Designing a Nanobody Against the DUF7716 Domain-Containing Protein of Rubinisphaera italica

The target is the DUF7716 domain-containing protein from Rubinisphaera italica.

Target sequence: MRLSDVLDVAGEFQWSDALYLPINTAFTLNTPAIVYDPDDVVDDGQETPVFPSENGMVYVLGINTVQEILSNLNQQKPECTADDKLKALNHYVLNDAFICLN

Starting nanobody, numbered sequentially along the chain: QVQLVESGGGLAQAGGSLRLSCAASGRTFDIYLMAWFRQPPGKEREFVAAGRRNSGKTYYADSVKGRFTISRDNAKNTVYLQMNSLKPEDTAVYYCAAQRRPGKRTEENFDYWGQGTQVTVSS

Here is the predicted structure of the unmutated complex.
């Protein structure tokens, strides 16, 4: 999936899943993304499941947190664009805080 | 930011029971896993038990398996540690801790810590 697809349909994923994105890249709407169960690991201490790891991806956020980011954004801008969603996600990842659109 | 507050510690007799609580506040949706650690007198802090916030998965140190049970109430953002069949070697300061992302359950991988609550088990 693309990151834009994940952000568009974030509410349709299991909230217990996680968002995985490529290592060391700026996130764009076309960034390849995996939504996957972070608990699907072989070793108890394993950070990343095989499927995201084999695709060069790392844990970014829980889907529940993505949903909270988008809910917060929608309260500020009810008709938000795909770019608005991306900015809100990037802001949260970078600043550990919800975006403020004023 | 997440704040963790432990309660329920105290004095127990060997063979007795105690129930610890850890209440989380703040951005609790950021929590991946909540755990209990303990620091026995004169020893390093050690892992006791953990539970995933978003699933039913739980983890226990071998020394407490079968005697301690971790549970949670997500509506109250609270994790409990039911300690049964207590032994004098369970005497320690018990700490609540939280991880924001998957990782080994060693203390350097926990982002938030409570103040600790004393548990003393007399023979």
């Amino acid at each position: 999936m693309r990151l834009s697809d994940v952000l568009d349909v974030a509410g349709e994923f299991q909230w217990s899943d996680a968002l995985y994105l490529p290592i060391n890249t700026a996130f764009t709407l076309n960034t390849p993304a995996i939504v996957y169960d972070p608990d699907d690991v072989v070793d108890d201490g394993q950070e990343t499941p095989v499927f995201p790891s084999e695709n060069g991806m790392v844990y970014v956020l829980g889907i529940n947190t993505v949903q909270e980011i988008l809910s917060n954004l929608n309260q500020q801008k009810p008709e938000c664009t795909a770019d608005d969603k991306l900015k809100a996600l990037n802001h949260y990842v970078l600043n550990d805080a919800f975006i403020c659109l004023n | 930011q997440v704040q963790l507050v432990e309660s329920g510690g105290g004095l127990a007799q060997a063979g007795g029971s105690l129930r610890l609580s850890c209440a989380a506040s703040g951005r609790t949706f950021d929590i991946y896993l909540m755990a209990w650690f303990r620091q026995p007198p004169g020893k390093e802090r050690e892992f006791v038990a953990a539970g995933r916030r978003n699933s039913g998965k739980t983890y226990y140190a071998d020394s407490v398996k079968g005697r301690f049970t971790i549970s949670r109430d997500n509506a109250k953002n609270t994790v409990y540690l039911q300690m049964n069949s207590l032994k004098p070697e369970d005497t320690a300061v018990y700490y609540c801790a939280a991880q924001r992302r998957p990782g080994k359950r060693t203390e350097e991988n926990f982002d938030y810590w409570g103040q600790g609550t004393q548990v003393t088990v007399s023979s």

The structures and the binding effects described here all come from computation; none was measured in an experiment.

1. What happens when the starting design, the best design so far, takes two mutations that each keep the charge: Asp30→Glu in CDR1 and Arg105→Lys in CDR3?
Result: The pair is predicted to be neutral, so the starting design stays in place. Glu30 keeps what Asp30 has, a hydrogen bond to the target's Tyr92 and an uneasy closeness to the like-charged Asp96. Arg105 holds the target's Asp44 through a salt bridge and a hydrogen bond to its backbone, while Lys105 has no steady contact. That this loss costs nothing suggests the Asp44 contact contributes little.

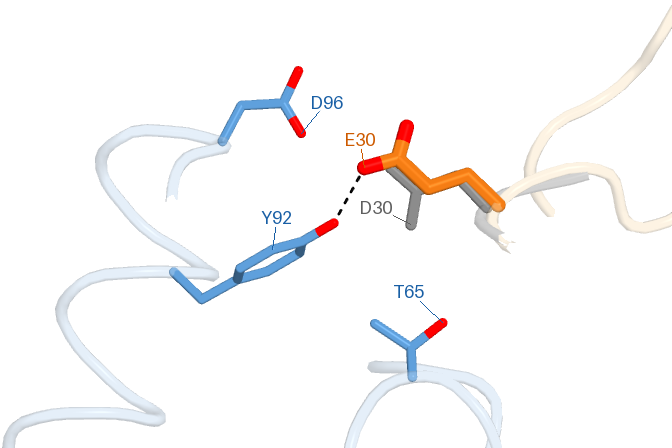
Close-up of Asp30→Glu with the target's Thr65, Tyr92 and Asp96; the old side chain is gray, the new one orange and the target's residues blue. These views use one predicted model apiece and draw its polar contacts as dashes; only those that persist from model to model count as bonds in the text.

2. Two CDR2 side chains are trimmed in the starting design: Asn54→Ala and Tyr59→Asn. Does the smaller pair help or hurt?
Result: The modelled interface improves, and both mutations are carried forward. Asn54 packs on the target's Trp15 and Ser16 and hydrogen-bonds to Asn64; Ala54 keeps the packing and gives up the hydrogen bond. Asn59 only grazes Asp44, where Tyr59 packed. Nearby, the binder's Arg53 now packs on Trp15, and Asp30 gains a hydrogen bond to Thr65. Small, nonpolar alanine probably suits the surface beside Trp15, but the two mutations are not separated.

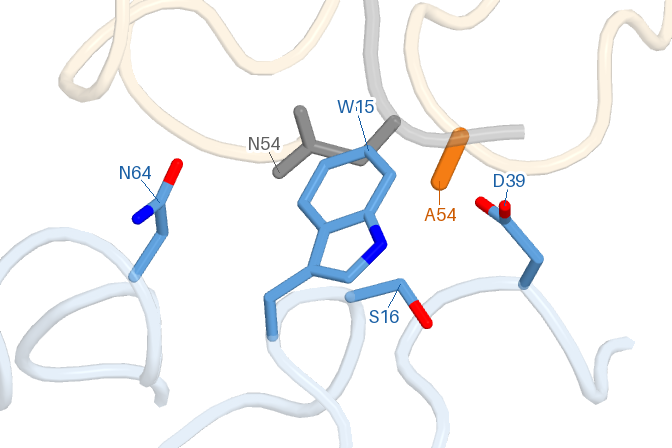
Close-up of Asn54→Ala with the target's Trp15, Ser16, Asp39 and Asn64.

3. The best design so far now carries Ala54 and Asn59. How does it respond to Tyr32→Arg in CDR1, Lys57→Arg in CDR2 and Pro102→Gln in CDR3?
Result: This mutant ranks lower, and the best design so far is unchanged. Tyr32 packs on the target's Pro38 and hydrogen-bonds to Asp39. Arg32 turns to other partners, with hydrogen bonds to the backbone of Trp15, Ser16 and Asp17 and to Asn64. Arg57 adds a salt bridge with Asp44, and Gln102 swaps packing on Glu47 and Tyr59 for a hydrogen bond to Asp39. The new polar contacts may not repay the packing lost at 32 and 102.

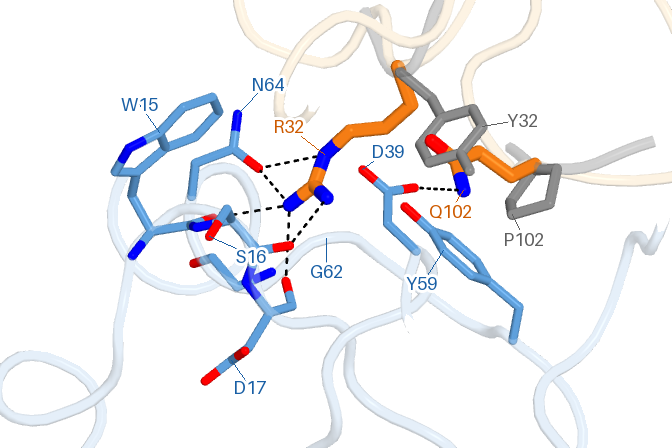
Close-up of Tyr32→Arg and Pro102→Gln with the target's Trp15, Ser16, Asp17, Asp39, Tyr59, Gly62, Ile63 and Asn64.

4. Can the best design so far take three larger or reshaped hydrophobic side chains at once: Phe29→Leu in CDR1, Ala54→Leu in CDR2 and Arg101→Trp in CDR3?
Result: Predicted affinity is far lower, and none of the three is kept. Before the change, Phe29 packs on the target's Asn64, Thr65, Glu68 and Phe98, Ala54 lies against Trp15 and Ser16, and Arg101 packs on Tyr59. The mutant's placement on the target is too uncertain for its new contacts to be read. Leucine lacks the flat aromatic ring of Phe29, which may matter, but three mutations came together.

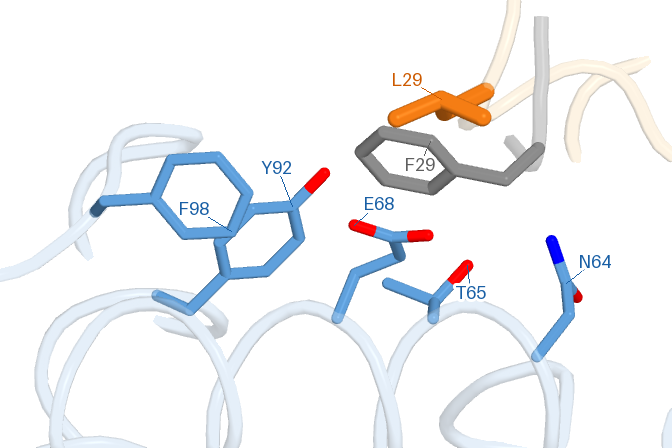
Close-up of Phe29→Leu with the target's Asn64, Thr65, Glu68, Tyr92 and Phe98.

5. Two charged CDR1 residues are replaced in the best design so far: Arg27→Tyr and Asp30→Ile. What becomes of the interface?
Result: The mutations are predicted to impair binding severely, and the best design so far stands. Arg27 hydrogen-bonds to the target's Tyr92 and to the backbone of Asp96, and it packs on Asp96. Asp30 hydrogen-bonds to Thr65 and Tyr92. The model gives no dependable placement for the mutant. Isoleucine's side chain cannot hydrogen-bond and tyrosine carries no positive charge for Asp96, so lost polar contacts are a likely cause, though the shares of the two are unknown.

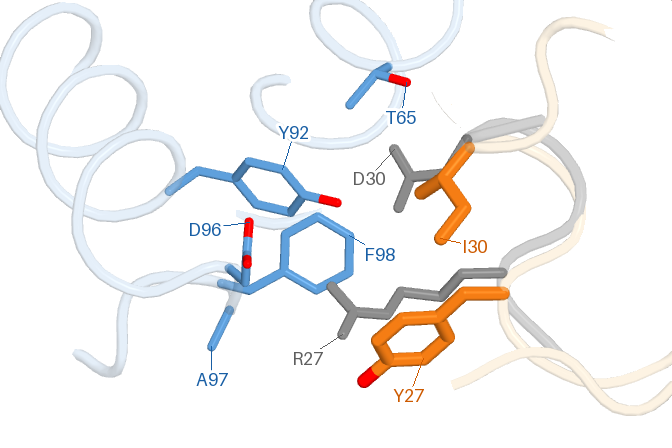
Close-up of Arg27→Tyr and Asp30→Ile with the target's Thr65, Tyr92, Asp96, Ala97 and Phe98.

6. Phe29→Leu and Arg101→Trp are now made in the best design so far with Ala54 left alone. Where does this mutant rank?
Result: Far lower than the best design so far, which again is kept. The contacts at stake are Phe29's packing on the target's Asn64, Thr65, Glu68 and Phe98 and Arg101's packing on Tyr59; what replaces them cannot be read reliably. The comparison with the earlier triple mutant is useful: this pair is enough for a large predicted loss without any change at Ala54. Losing the aromatic ring at 29 may contribute, but the pair is not split.

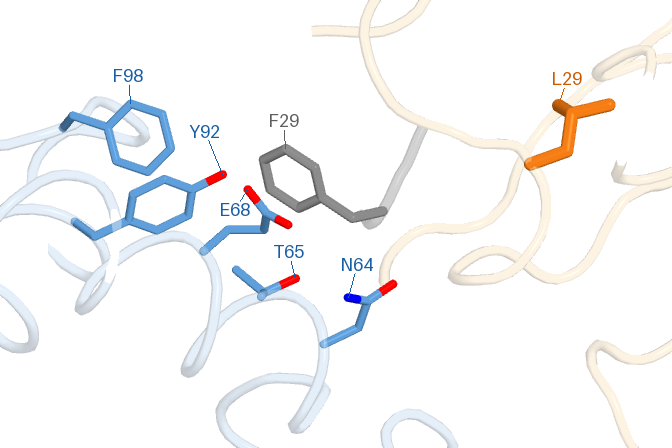
Close-up of Phe29→Leu, the variant laid onto the earlier design's pose, with the target's Asn64, Thr65, Glu68, Tyr92 and Phe98.

7. A single mutation in CDR1, Tyr32→Thr, is made in the best design so far. How much does this one side chain matter?
Result: A great deal: the modelled interface deteriorates sharply, and Tyr32 stays. Tyr32 packs on the target's Pro38 and hydrogen-bonds to Asp39, whereas Thr32 touches neither and only brushes Tyr59. A regained salt bridge between the binder's Arg105 and Asp44 does not make up for it. Because nothing else was changed, the loss belongs to this position. Threonine is probably too small, and it lacks the aromatic ring.

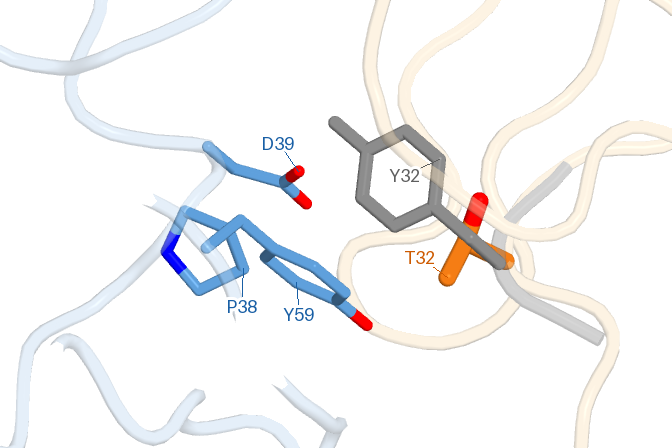
Close-up of Tyr32→Thr with the target's Pro38, Asp39 and Tyr59.

8. How does the best design so far fare with Phe29→His in CDR1, which keeps a ring but makes it polar, and Arg52→Lys in CDR2, which keeps the positive charge?
Result: The pair is predicted to be strongly deleterious and is dropped. Phe29 packs on the target's Asn64, Thr65, Glu68 and Phe98, and Arg52 forms a salt bridge with Asp39. The mutant's own contacts are too uncertain to interpret. Histidine is more polar than phenylalanine, which may suit this packing site poorly, but the part played by Lys52 remains open.

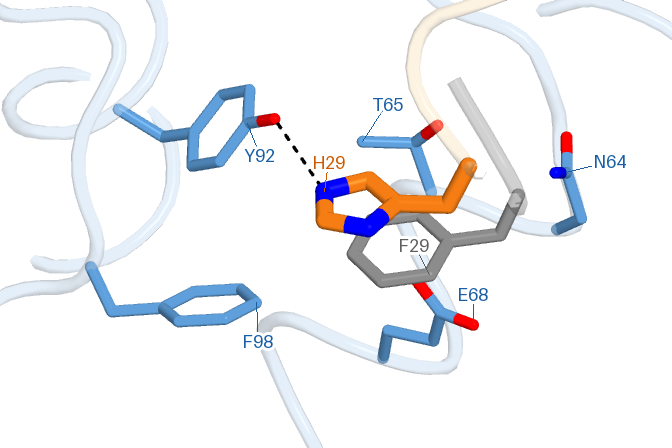
Close-up of Phe29→His with the target's Asn64, Thr65, Glu68, Tyr92 and Phe98.

9. One mutation adds a positive charge and the other removes one: Thr58→Lys in CDR2 and Arg100→Asn in CDR3. Does the best design so far tolerate the exchange?
Result: No, predicted affinity is much lower, and neither mutation is retained. Thr58 has only a glancing contact with the target's Asp44, while Arg100 forms a salt bridge with Asp96. The mutant's position on the target is not modelled reliably. Asparagine is uncharged and cannot form that salt bridge, a plausible part of the loss, although Lys58 was introduced alongside it.

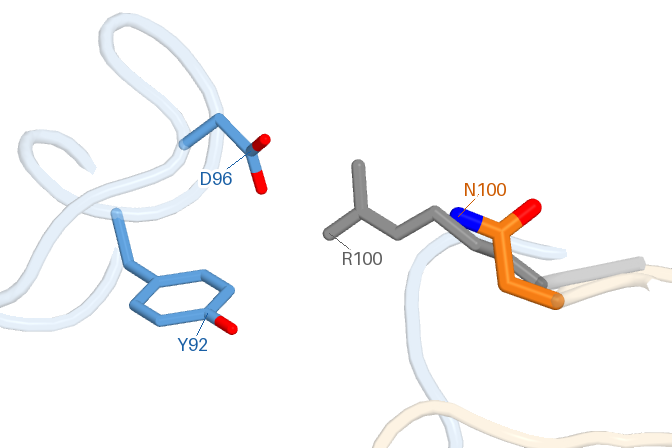
Close-up of Arg100→Asn with the target's Tyr92 and Asp96.

10. Arg53→Asn in CDR2 is combined with Gly103→Val and Lys104→Arg in CDR3. What does the best design so far gain or lose?
Result: The triple mutant ranks far lower and is set aside. Arg53 packs on the target's Trp15 and hydrogen-bonds to Asn64; Asn53 barely reaches Trp15. Val103 packs on Glu47, which Gly103 only grazed. Arg104 packs on Gly45, and the backbone hydrogen bond that Lys104 made to Glu47 is gone. The shorter Asn53 may explain some of the loss, but the three effects cannot be told apart.

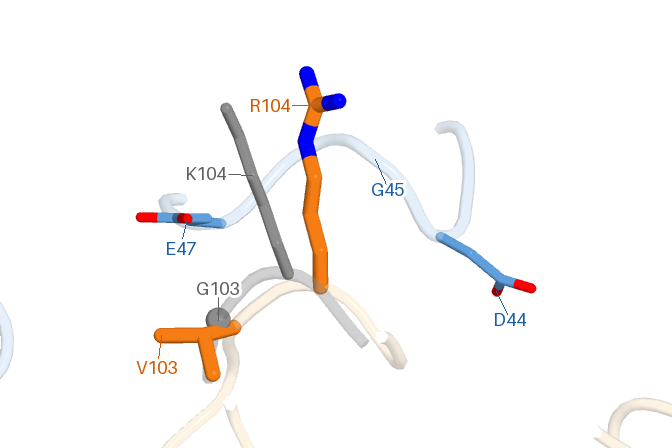
Close-up of Lys104→Arg and Gly103→Val with the target's Asp44, Gly45 and Glu47.

11. What follows when the best design so far receives a large charged residue in CDR2, Ser55→Arg, and two hydrophobic ones in CDR3, Arg100→Leu and Pro102→Ile?
Result: Binding is predicted to be heavily impaired, and the best design so far is unchanged. Ser55 hydrogen-bonds to and packs on the target's Asp39, Arg100 forms its salt bridge with Asp96, and Pro102 packs on Glu47 and Tyr59. No trustworthy contacts can be read for the replacements. Leucine cannot pair with Asp96, which may be one cause among three.

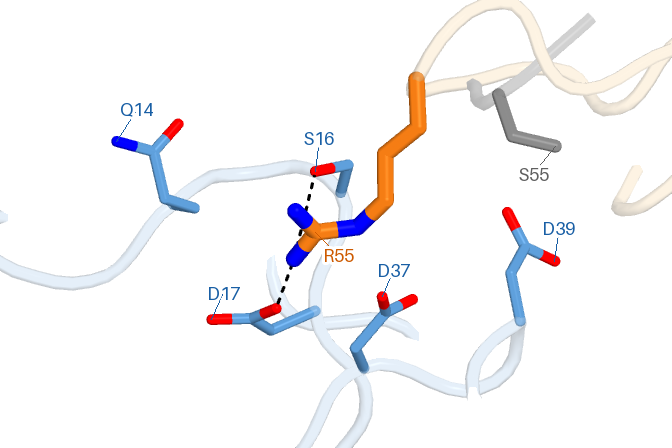
Close-up of Ser55→Arg with the target's Gln14, Ser16, Asp17, Asp37 and Asp39.

12. Three CDR3 mutations rearrange charge in the best design so far: Arg100→Val, Arg105→Leu and Tyr112→Arg. Is the new arrangement better or worse?
Result: It ranks higher, and all three mutations are carried forward. Arg100 gives up its salt bridge with the target's Asp96, and Val100 just touches Tyr59. Arg112 forms a salt bridge with Asp96 instead, where Tyr112 had no steady contact. Leu105 has none either, but Arg105 was already barely touching Asp44. The likeliest reading is that Asp96 still gets its positive partner, now from position 112, though the separate contributions are untested.

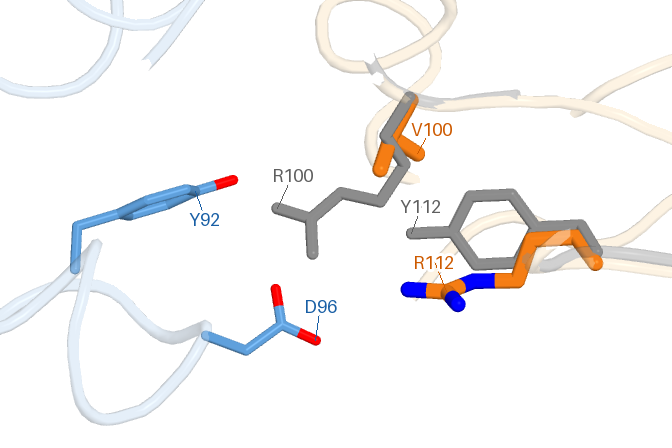
Close-up of Arg100→Val and Tyr112→Arg with the target's Tyr92 and Asp96.

13. The best design so far now has Ala54, Asn59, Val100, Leu105 and Arg112. Does the small CDR3 mutation Thr106→Ser shift its rank?
Result: Hardly at all; the mutation is predicted to be neutral, and Thr106 is kept. Neither threonine nor serine has a steady contact with the target here. The two are also alike, both small and both carrying a hydroxyl group, so a flat outcome is unsurprising.

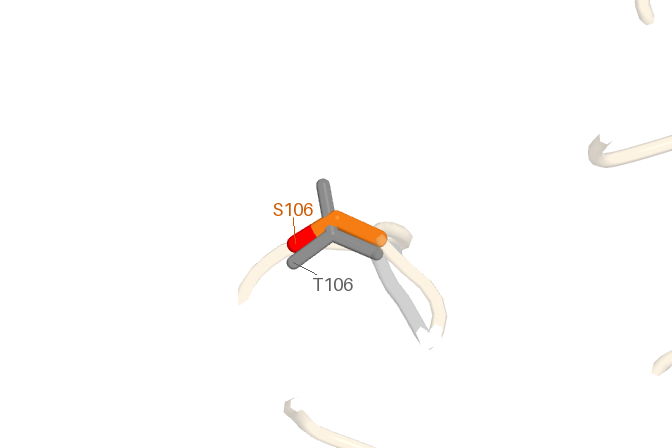
Close-up of Thr106→Ser, with no target residue close enough to be drawn.

14. Phe29→Ile in CDR1 is joined by Arg53→Tyr and Lys57→Thr in CDR2. How does this mutant compare with the best design so far?
Result: The modelled interface is far worse, and all three mutations are discarded. Phe29 packs on the target's Asn64, Thr65, Glu68 and Phe98. Arg53 packs on Trp15 and hydrogen-bonds to Asn64, while Lys57 makes only slight contact with Asp39 and Asp44. The mutant's contacts cannot be read with confidence. Isoleucine is hydrophobic but not aromatic, so a lost ring at 29 may again contribute, with the other two changes as possible partners.

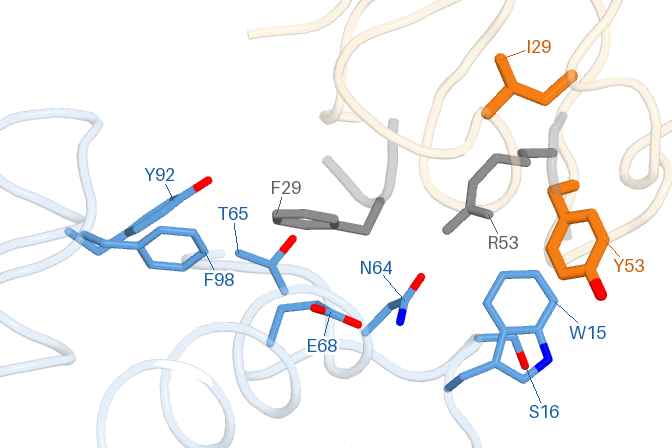
Close-up of Phe29→Ile and Arg53→Tyr, the variant laid onto the earlier design's pose, with the target's Trp15, Ser16, Asn64, Thr65, Glu68, Tyr92 and Phe98.

15. In the best design so far, a charged CDR2 residue becomes aromatic, Arg52→Phe, and a CDR3 glycine gains a small side chain, Gly103→Ser. What is the effect?
Result: A large drop in predicted affinity, so the best design so far remains. Phe52 still packs on the target's Asp39 but loses the salt bridge Arg52 made there. Ser103 only skims Gln46. The whole binder also shifts, and contacts elsewhere fall away, among them Arg27 packing on Tyr92 and Ala54 packing on Ser16. An uncharged ring is probably a poor substitute beside Asp39, though Ser103 may share the blame.

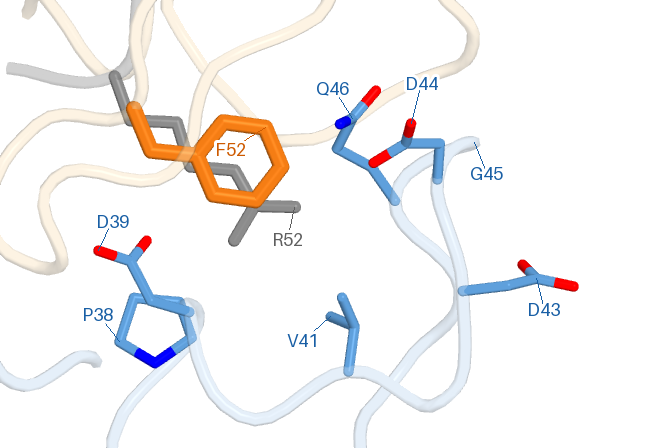
Close-up of Arg52→Phe with the target's Pro38, Asp39, Val41, Asp43, Asp44, Gly45 and Gln46.

16. Gly103→Arg, a single CDR3 mutation, puts a long positive side chain where there was none. What does it do to the best design so far?
Result: The mutation is predicted to improve binding, and Arg103 is carried forward. Gly103 has no steady contact with the target, and Arg103 itself only grazes Glu47. Its neighbor Lys104 now packs on Glu47, while a hydrogen bond from the binder's Gln1 to Asp96 disappears. With no other change made, the gain belongs to this mutation. Added positive charge near the negative Glu47 is a reasonable explanation, although the direct contact is slight.

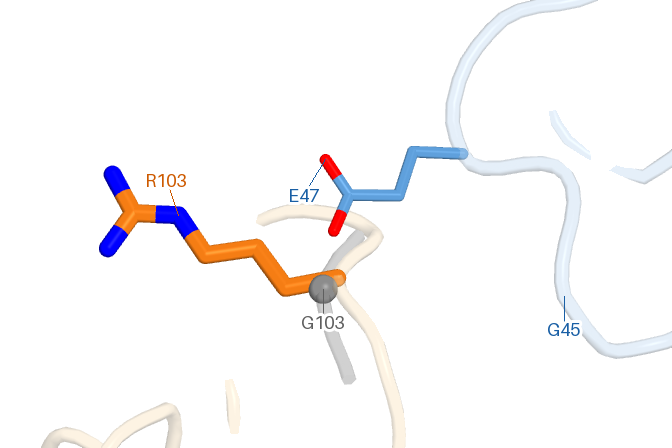
Close-up of Gly103→Arg with the target's Gly45 and Glu47.

17. Two CDR3 arginines are replaced in the best design so far, which now includes Arg103: Arg101→Ser and Arg112→Ile. Can it do without them?
Result: Apparently not, as the mutant ranks far lower and both arginines stay. Arg101 packs on the target's Tyr59 and hydrogen-bonds to its backbone; Ser101 keeps only the packing. Arg112 forms a salt bridge with Asp96, and Ile112 has no steady contact. Isoleucine has no charge to offer Asp96, which probably hurts, but the two losses are not separated.

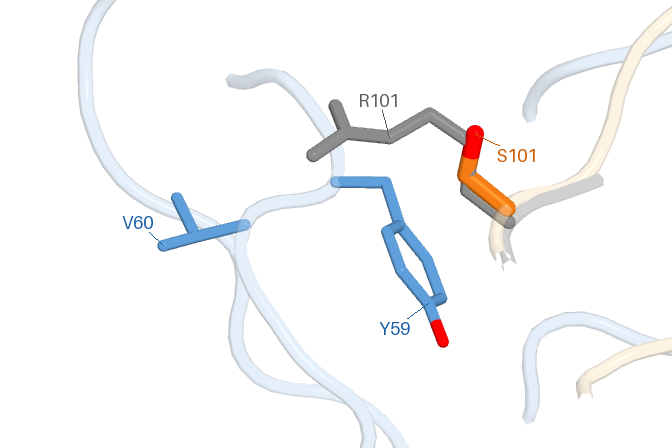
Close-up of Arg101→Ser with the target's Tyr59 and Val60.

18. Three arginines, one in each CDR, are changed in the best design so far: Arg27→Gln, Arg52→Tyr and Arg101→Glu. What is the outcome?
Result: The mutant is predicted to bind far more weakly, and none of the changes is adopted. Arg27 forms a salt bridge with the target's Asp96 and also contacts Tyr92, Arg52 forms a salt bridge with Asp39, and Arg101 packs on Tyr59 and hydrogen-bonds to its backbone. The replacements have no reliably modelled contacts. None carries a positive charge, so the salt bridges with Asp96 and Asp39 cannot be remade, a likely but unseparated cause.

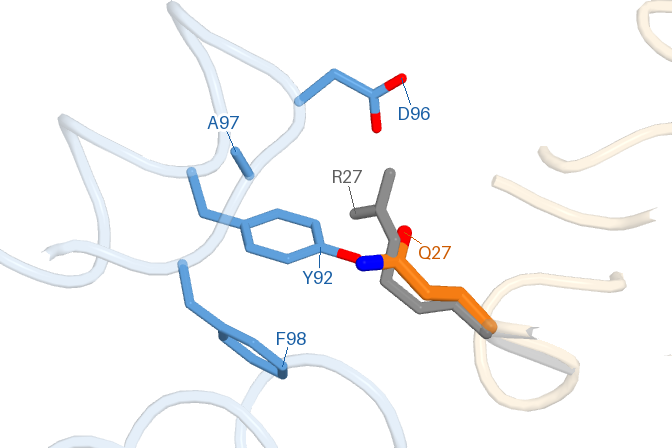
Close-up of Arg27→Gln, the variant laid onto the earlier design's pose, with the target's Tyr92, Asp96, Ala97 and Phe98.

The overall best is the mutant carrying Asn54→Ala, Tyr59→Asn, Arg100→Val, Gly103→Arg, Arg105→Leu and Tyr112→Arg. It ranks far better than the starting design, with moderate confidence in its predicted interface.

Final sequence: QVQLVESGGGLAQAGGSLRLSCAASGRTFDIYLMAWFRQPPGKEREFVAAGRRASGKTNYADSVKGRFTISRDNAKNTVYLQMNSLKPEDTAVYYCAAQVRPRKLTEENFDRWGQGTQVTVSS

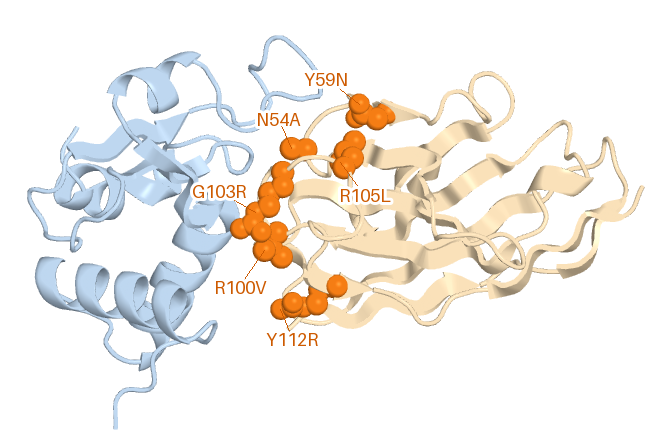
The whole final complex, with the target pale blue, the binder pale orange and the side chains that differ from the start shown as orange spheres.

What this target wants from a binder

The predictions favor positive side chains facing the target's acidic residues. Arg27 and Arg112 meet Asp96, and Arg52 meets Asp39. Every mutant that replaces Arg27 or Arg52 ranks far lower, even with lysine at 52, but always alongside other mutations. Position 100 can give up its arginine when Arg112 arrives in the same mutant; without Arg112, its loss goes with large drops. Arg103, near Glu47, is favored on its own evidence.

Aromatic residues matter in CDR1. Tyr32, against Pro38 and Asp39, has the clearest support, because changing it alone to threonine is predicted to cost a great deal. Phe29 should probably stay too: leucine, isoleucine and histidine all appear in far weaker mutants, though never alone. Asp30 tolerates glutamate, and isoleucine there is doubtful.

Beside Trp15 and Asn64, the predictions favor small Ala54 next to long Arg53. Arg101 on Tyr59 is best kept, since tryptophan, serine and glutamate all accompany large losses. Positions 105 and 106 seem more forgiving. The main things to avoid are removing the positive charges that face Asp39 and Asp96, shrinking Tyr32, and assuming that more polar contacts mean stronger predicted binding.